The target is a DUF4440 domain-containing protein from Fistulina hepatica ATCC 64428.

Target sequence: MSSDAAAKWIHTYNDLMNKKDMEKLLEFGILENTVISFMNDEQHGKAAIIARWQENSQHFVSHTTEITHIDVVGKTAYAHGIGKAVLKVDPTNEIIGKSLAVFEFMDDKFELGVSKLVRLSIFTDTFDVFSKILAAKLKA

Starting nanobody, numbered sequentially along the chain: EVQLVESGGGLVQAGGSLRLFCAASGFTIRNSYMAWLRQAPGKRREWVALISPDGRTKYADSVKDRFTISRDNAKNTVSLQMNSLKPEDTAIYFCARRIRLSTLLWGQGTQVTVSS

In silico complex, binder last:
């Protein structure tokens, strides 16, 4: 029952992220003091989260995640996914990779639009994305 | 204080070899993507080599098969072995750390001059 509620919450969050609806995503799941980390890169609070999303998203024609499996332990959910990304600098190729997102909630109720994140940690292999961005950014 | 300090630059004849070193302080390189960049006189900075935390490497086409990037996590250093050097390899070489998806922190650089 709680794992079903967490899954619904996480799928709702992921749908907002895939649609790039950051205003609704922040309202839905983010507190003023929520921490989102992308690997070791932390953003503290809504302003930092928006700024880093804008900085990163500029490189993509598209990027989406399909959630494949969710495990719930207490107030923490582990969402496995497949990410698909198309870079502006390489628009004819799709980069596909596995991801893990660790959702740490303020409570274990998982109520849509009520339960919020204390922390979201995203882990994915960024080698191909970074190397292509770096090569394009530094071309003469 | 986070710092990257490059060393090992100098004057070398074409066809020669040189090894650059990058000492990192204020952070551990163990979990960082590290890179070498270079900037020739009057040209834009270009990337040279990239190494992931788990040791995968990538090279610019102009240096592939001649240059080798490596990391020493225990010493907190990155190095660049440069073989078969050409006059067009003349540049200031910078060690860099990825701090965000598309943002680098780099050092002051070390000069490499390849004479013909």
């Amino acid at each position: 029952m709680s794992s079903d509620a967490a899954a619904k919450w996480i799928h709702t969050y992921n749908d907002l992220m895939n649609k790039k609806d950051m205003e609704k995503l922040l309202e839905f799941g983010i507190l003023e003091n929520t921490v989102i980390s992308f690997m070791n890169d932390e953003q503290h609070g809504k302003a930092a989260i928006i700024a880093r999303w804008q900085e990163n998203s500029q490189h993509f024609v598209s990027h989406t995640t399909e959630i494949t499996h969710i495990d719930v332990v207490g107030k923490t959910a582990y969402a496995h996914g497949i990410g698909k990304a198309v870079l502006k600098v390489d628009p004819t190729n799709e980069i596909i990779g596995k991801s893990l997102a660790v959702f740490e909630f303020m409570d274990d109720k998982f109520e849509l639009g009520v339960s919020k994140l204390v922390r979201l940690s995203i882990f994915t292999d960024t080698f191909d994305v970074f190397s292509k961005i770096l090569a394009a950014k530094l071309k003469a | 204080e986070v710092q990257l300090v490059e060393s090992g630059g100098g004057l070398v004849q074409a066809g020669g070899s040189l090894r650059l070193f990058c000492a990192a302080s204020g952070f551990t390189i163990r979990n960082s993507y590290m890179a070498w960049l270079r900037q020739a006189p009057g040209k834009r900075r270009e990337w040279v080599a990239l190494i992931s935390p788990d040791g995968r490497t990538k090279y610019a086409d102009s240096v592939k098969d001649r240059f080798t990037i490596s990391r020493d996590n225990a010493k907190n250093t990155v190095s660049l072995q440069m073989n078969s050097l050409k006059p067009e390899d003349t540049a200031i070489y910078f060690c860099a750390r990825r701090i965000r998806l598309s943002t680098l922190l780099w050092g002051q650089g070390t000069q490499v001059t390849v004479s013909s």

All structures and outcomes here are computed rather than measured, with each effect judged by comparing the scores of predicted interfaces.

Problem: What does Y33->W + S52->F + T57->V do to the starting nanobody, our first template? Its Y33 hydrogen-bonds to the backbone of target F127 and rests against F127 and F130. Binder S52 also meets F127, while T57 only grazes it.

Solution: The variant underperforms badly in silico, and the model cannot place it reliably. Two enlarged side chains may crowd target F127, though no single swap can be blamed.

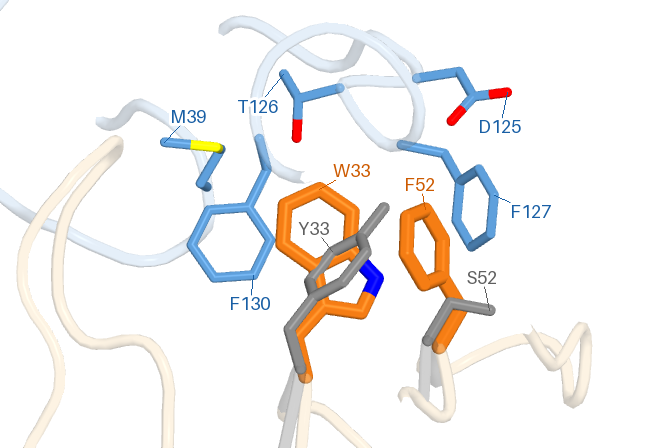
Y33->W + S52->F near target F127 and F130, with old side chains gray, new ones orange and target residues blue. These views use one predicted model apiece and draw its polar contacts as dashes; some don't hold up in repeat predictions, and the text doesn't count them.

Problem: How about R56->N + K58->I + L101->Y? Binder R56 forms a salt bridge with target D125, K58 hydrogen-bonds to target S131, and L101 sits among target N56, F60, T126, V129 and I133.

Solution: This is a far poorer predicted binder, again without a dependable pose. Lost polar links, an oversized ring at 101, or both could be responsible.

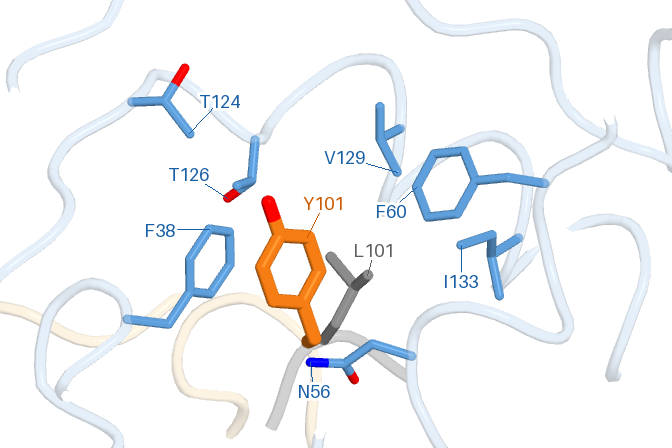
L101->Y laid onto the template's pose, among target N56, F60, V129 and I133.

Problem: What comes of L101->G + L104->D? Both leucines are in CDR3, where L101 fills its pocket and L104 covers target F130 and L134.

Solution: The result is far inferior by the score, and its placement is uncertain. Stripping away hydrophobic side chains and adding a charge probably suits this greasy surface poorly.

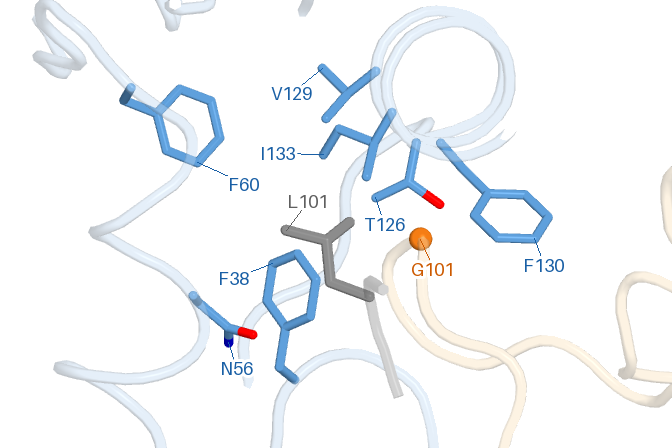
L101->G laid onto the template's pose, near target F60, V129 and I133.

Problem: Does N31->G matter? This CDR1 asparagine just brushes target N40.

Solution: The score is essentially level, so the template stays. G31 has no lasting contact, and although binder Y33 gains a hydrogen bond to target D125, position 31 seems peripheral.

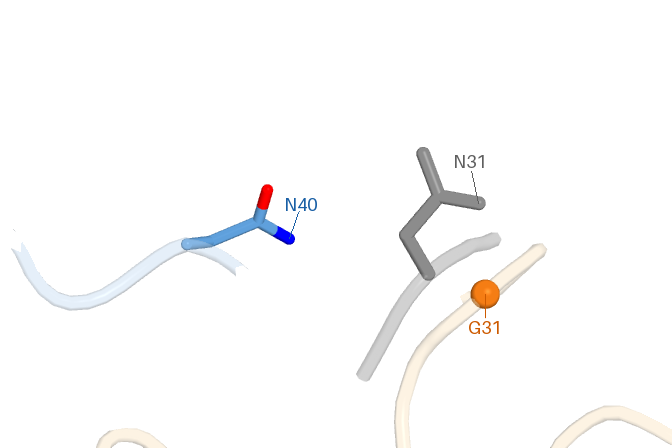
N31->G beside target N40.

Problem: How does R56->K + S102->W + T103->N fare? Binder R56 pairs with target D125, S102 hydrogen-bonds to target H59 and K137, and T103 to target E55.

Solution: It underperforms by a wide margin in silico. K56 keeps the salt bridge, but those hydrogen bonds go. W102 takes over target N56, F60 and V129 from binder L101, suggesting that the two compete for one pocket.

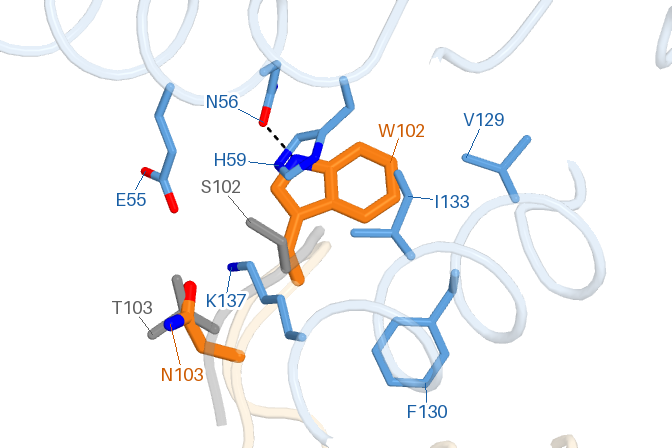
S102->W + T103->N with target E55, N56, H59 and K137.

Problem: What about L101->W alone, where the leucine touches target N56, F60, T126, V129 and I133?

Solution: It is a poorer predicted binder. Tryptophan reaches further, to target F38, H59 and F130, and hydrogen-bonds to N56, while binder S102 stops leaning on H59. The ring may be too bulky to sit comfortably, despite its added contacts.

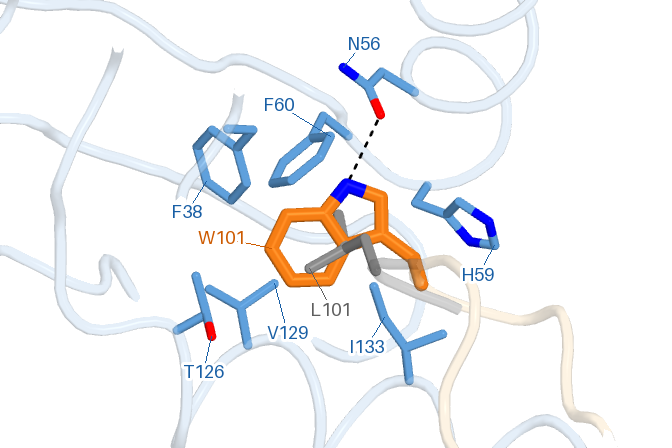
L101->W among target F38, N56, H59 and F60.

Problem: What follows from Y33->N, given that this CDR1 tyrosine touches target F127 and F130 and bonds to the F127 backbone?

Solution: The variant outperforms the template in silico and replaces it. N33 keeps only the F130 contact, but binder L50 now reaches target L134, and S102 reaches target I133. A smaller residue may let its neighbors settle against the target helix.

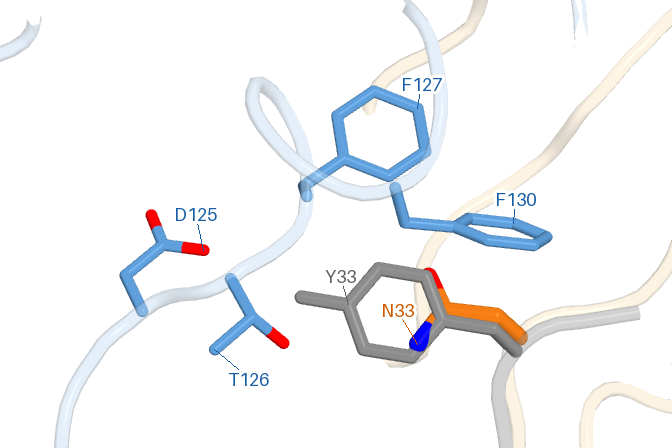
Y33->N facing target T126, F127 and F130.

Problem: What is the effect of L101->V, with the leucine still lodged among target N56, F60, T126, V129 and I133?

Solution: By the score, it is far inferior. Valine only skims the pocket, so it is probably too short to fill it.

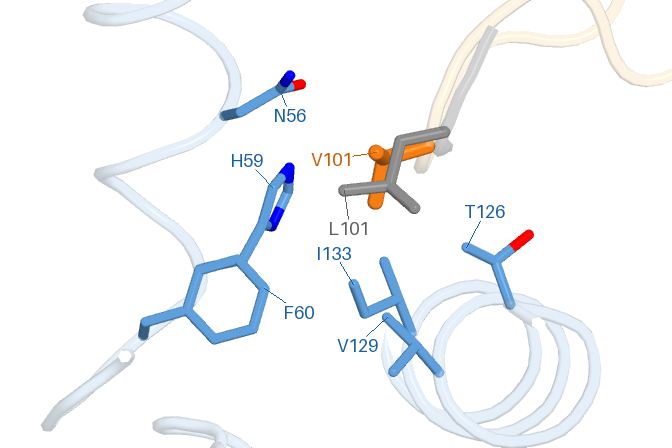
L101->V near target N56, F60, V129 and I133.

Problem: Where does N33->F + R56->F + T57->V lead? Binder N33 touches target F130, R56 meets target D125 and F127, and T57 has no regular partner.

Solution: It gives a much poorer predicted binder. F33 contacts target F127 and F130, but the L134 and I133 contacts that arrived with N33 vanish, as does the D125 salt bridge. Either loss could contribute.

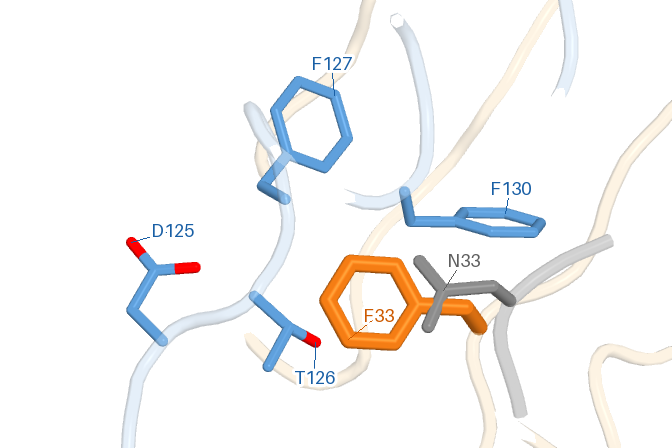
N33->F beside target F127 and F130.

Problem: What does K58->T do? In the template, this CDR2 lysine lies against target F127, hydrogen-bonds to S131 and forms a salt bridge with D128.

Solution: It underperforms in silico. Threonine retains only the F127 contact, which suggests that lysine's reach and charge are useful here.

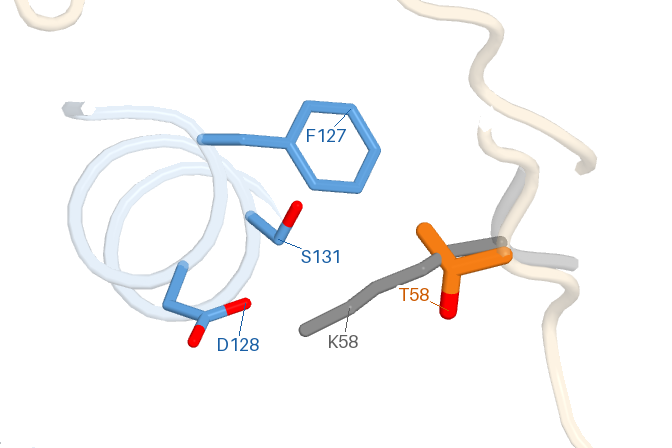
K58->T with target F127, D128 and S131.

Problem: How does R98->N + L101->I compare? In CDR3, R98 hydrogen-bonds to target T126 and touches F130, while L101 occupies the pocket by target F60.

Solution: The pair is superior by the score and becomes the template. I101 shifts toward target F38 and H59, keeping N56 and F60. N98 holds on to F130 and bonds to target N40 through a backbone group, and binder N33 takes over the T126 hydrogen bond. The loops may fit more snugly, though the swaps share the credit.

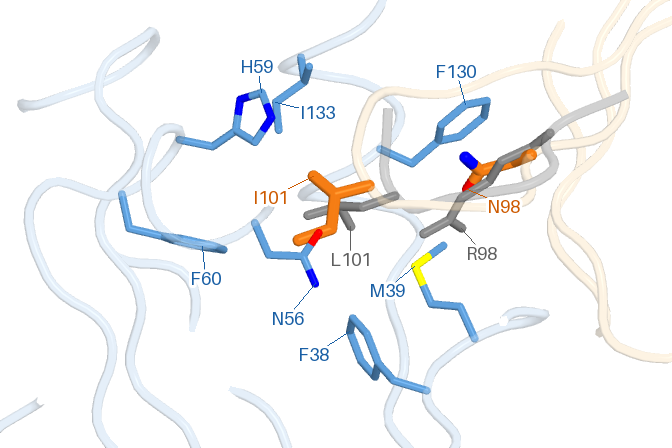
R98->N + L101->I among target F38, H59, F60 and F130.

Problem: What happens with R30->I + I99->V + S102->G? Binder R30 has no stable contact, I99 grazes target M39, N40 and D41, and S102 hydrogen-bonds to target H59 and K137.

Solution: This round yields a better predicted binder, and all three swaps carry forward. G102 keeps the backbone hydrogen bond with K137, I30 and V99 touch little or nothing, and hydrogen bonds to target H59 and N40 are lost. The contacts do not explain the gain.

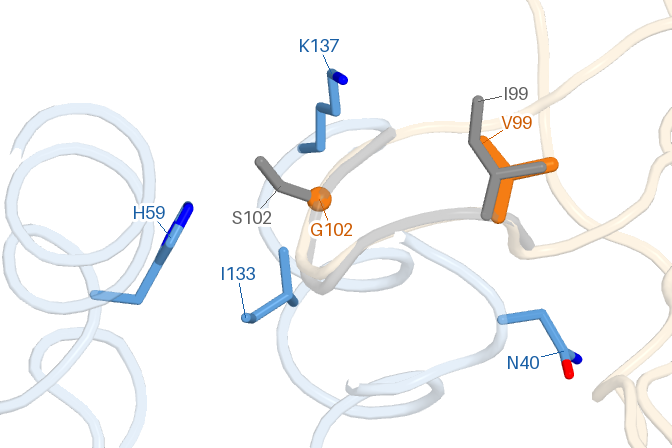
I99->V + S102->G near target N40, H59 and K137.

Problem: What about A35->I + L50->I + L104->I? Binder A35 is just within reach of target F130, L104 rests on it, and L50 spans target F127, F130, S131 and L134.

Solution: The trio underperforms heavily in silico. I35 and I104 both meet F130 and L134, but I50 loses those two, and binder W47 loses L134. Shape appears to matter on this patch as well as hydrophobicity.

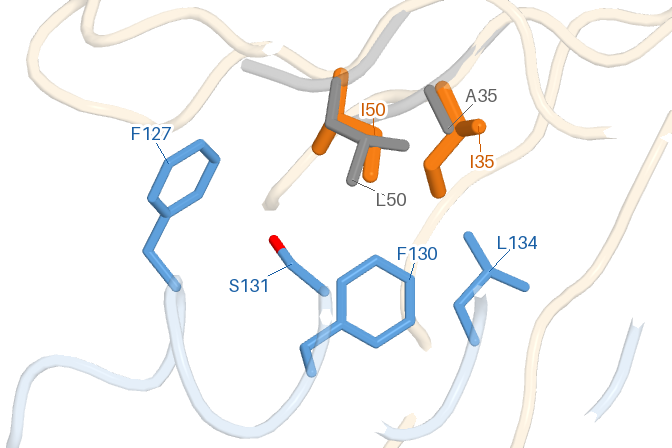
A35->I + L50->I against target F127, F130, S131 and L134.

Problem: How does N33->E + R100->Y turn out? Binder N33 bonds to target T126 and touches F127 and F130. R100 lies against target D41 and the similarly charged R52.

Solution: It is far inferior by the score. Y100 removes that repulsion and hydrogen-bonds to target N56, but E33 brings negative charge close to target D125, and binder W47 and L50 lose target L134. The new repulsion may outweigh any relief.

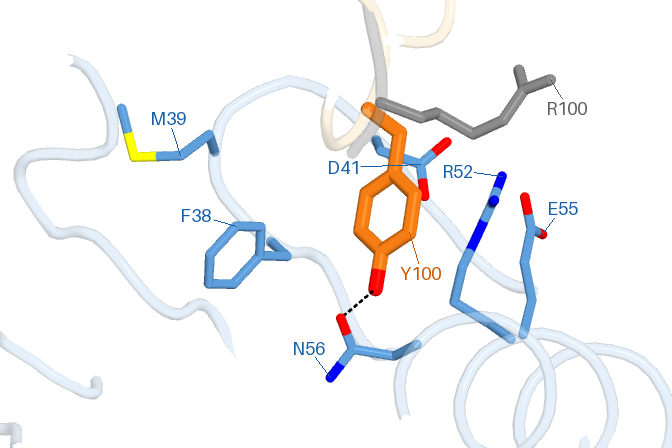
R100->Y among target F38, D41, R52 and N56.

Problem: What does T57->L + G102->V + L104->V bring? Binder T57 brushes target F127, G102 has its backbone bond with target K137, and L104 touches target F130.

Solution: Predicted binding is much poorer. V102 contacts target E55, H59 and I133 but lacks the K137 bond, while V104 moves to target L134 and K137. Binder L50 also lets go of F130, so reduced cover of that ring is a plausible cost.

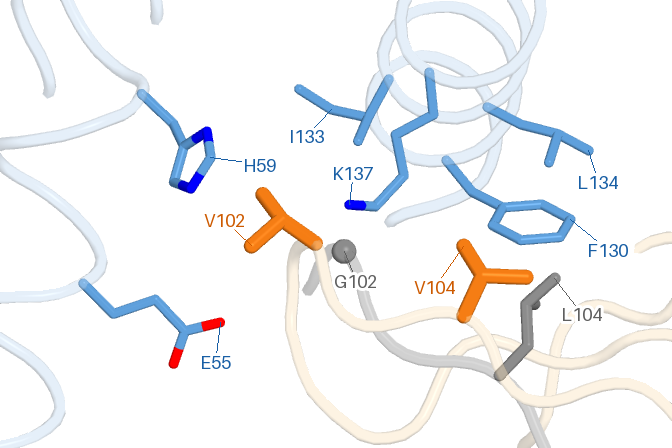
G102->V + L104->V with target H59, F130, L134 and K137.

Problem: And G102->N + L104->H, at the same contacts with target K137 and F130?

Solution: This pair underperforms in silico. N102 meets target H59 and I133, and H104 meets target L134. The K137 bond disappears and binder positions 33, 50 and 104 all lose F130, which likely accounts for the decline.

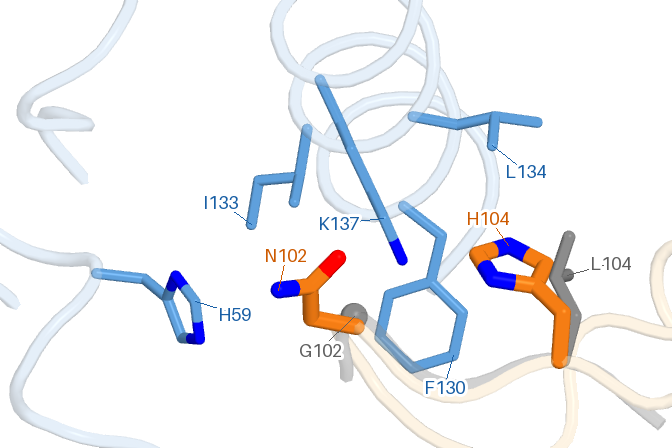
G102->N + L104->H near target H59, F130, I133 and L134.

Problem: What if N98->R + V99->I + I101->L restores three starting residues? Binder N98 touches target F130, V99 skims target M39 and D41, and I101 contacts target F38, N56, H59 and F60.

Solution: The reversion is far inferior by the score. R98 reclaims the hydrogen bond to target T126, and binder N33 loses both that bond and target F127. This hints that positions 33 and 98 compete for T126, although no swap is isolated.

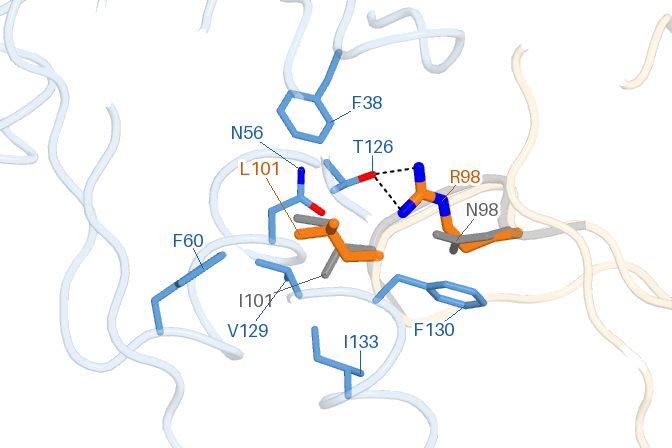
N98->R + I101->L among target F38, F60, T126 and F130.

Problem: How does L50->I + I51->V + G102->E do? Binder L50 spans target F127, F130, S131 and L134, I51 grazes F127, and G102 bonds with target K137.

Solution: It is a poorer predicted binder. I50 drops L134, E102 trades the K137 bond for target H59 and I133, and binder I101 loses target F38. A new salt bridge from binder R100 to target D41 apparently cannot compensate.

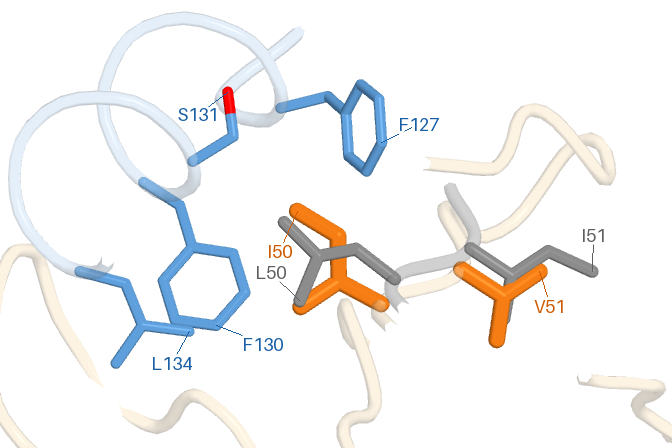
L50->I + I51->V beside target F127, F130, S131 and L134.

The best design overall carries R30->I + Y33->N + R98->N + I99->V + L101->I + S102->G. It far outperforms the starting nanobody in silico, and its interface is modelled with confidence.

Final sequence: EVQLVESGGGLVQAGGSLRLFCAASGFTIINSNMAWLRQAPGKRREWVALISPDGRTKYADSVKDRFTISRDNAKNTVSLQMNSLKPEDTAIYFCARNVRIGTLLWGQGTQVTVSS

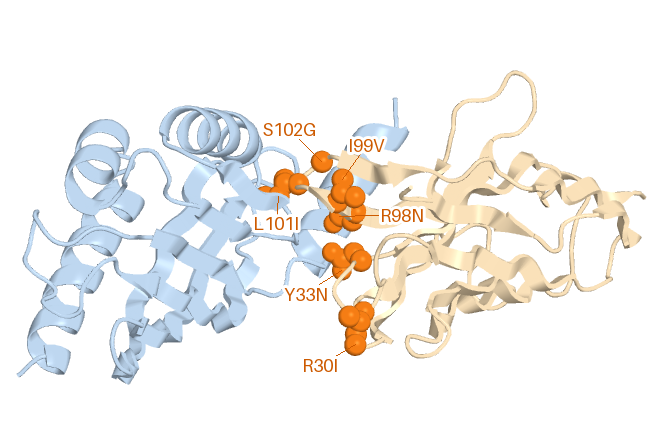
The final complex, with the target pale blue, the binder pale orange and side chains that differ from the start as orange spheres.

The predictions favor a binder that closely covers the target helix running from F127 to L138. Binder L37, W47, L50 and L104 supply the hydrophobic surface, with a small, neutral N33 beside target T126 and N98 against F130. Long, positive side chains at binder 56 and 58 pair with target D125 and D128. In CDR3, the favored combination puts a medium-sized aliphatic residue, I101, against target F38 and F60, followed by a glycine that keeps a backbone bond with target K137.

The predictions disfavor valine or tryptophan at binder 101 and threonine at 58, each tested alone. Combined swaps also argue, less directly, against large rings or negative charge at 33, anything bigger than serine at 102, and replacing the leucines at 50 and 104. On this target, side chains that fit alongside their neighbors tend to score better than those that simply touch more.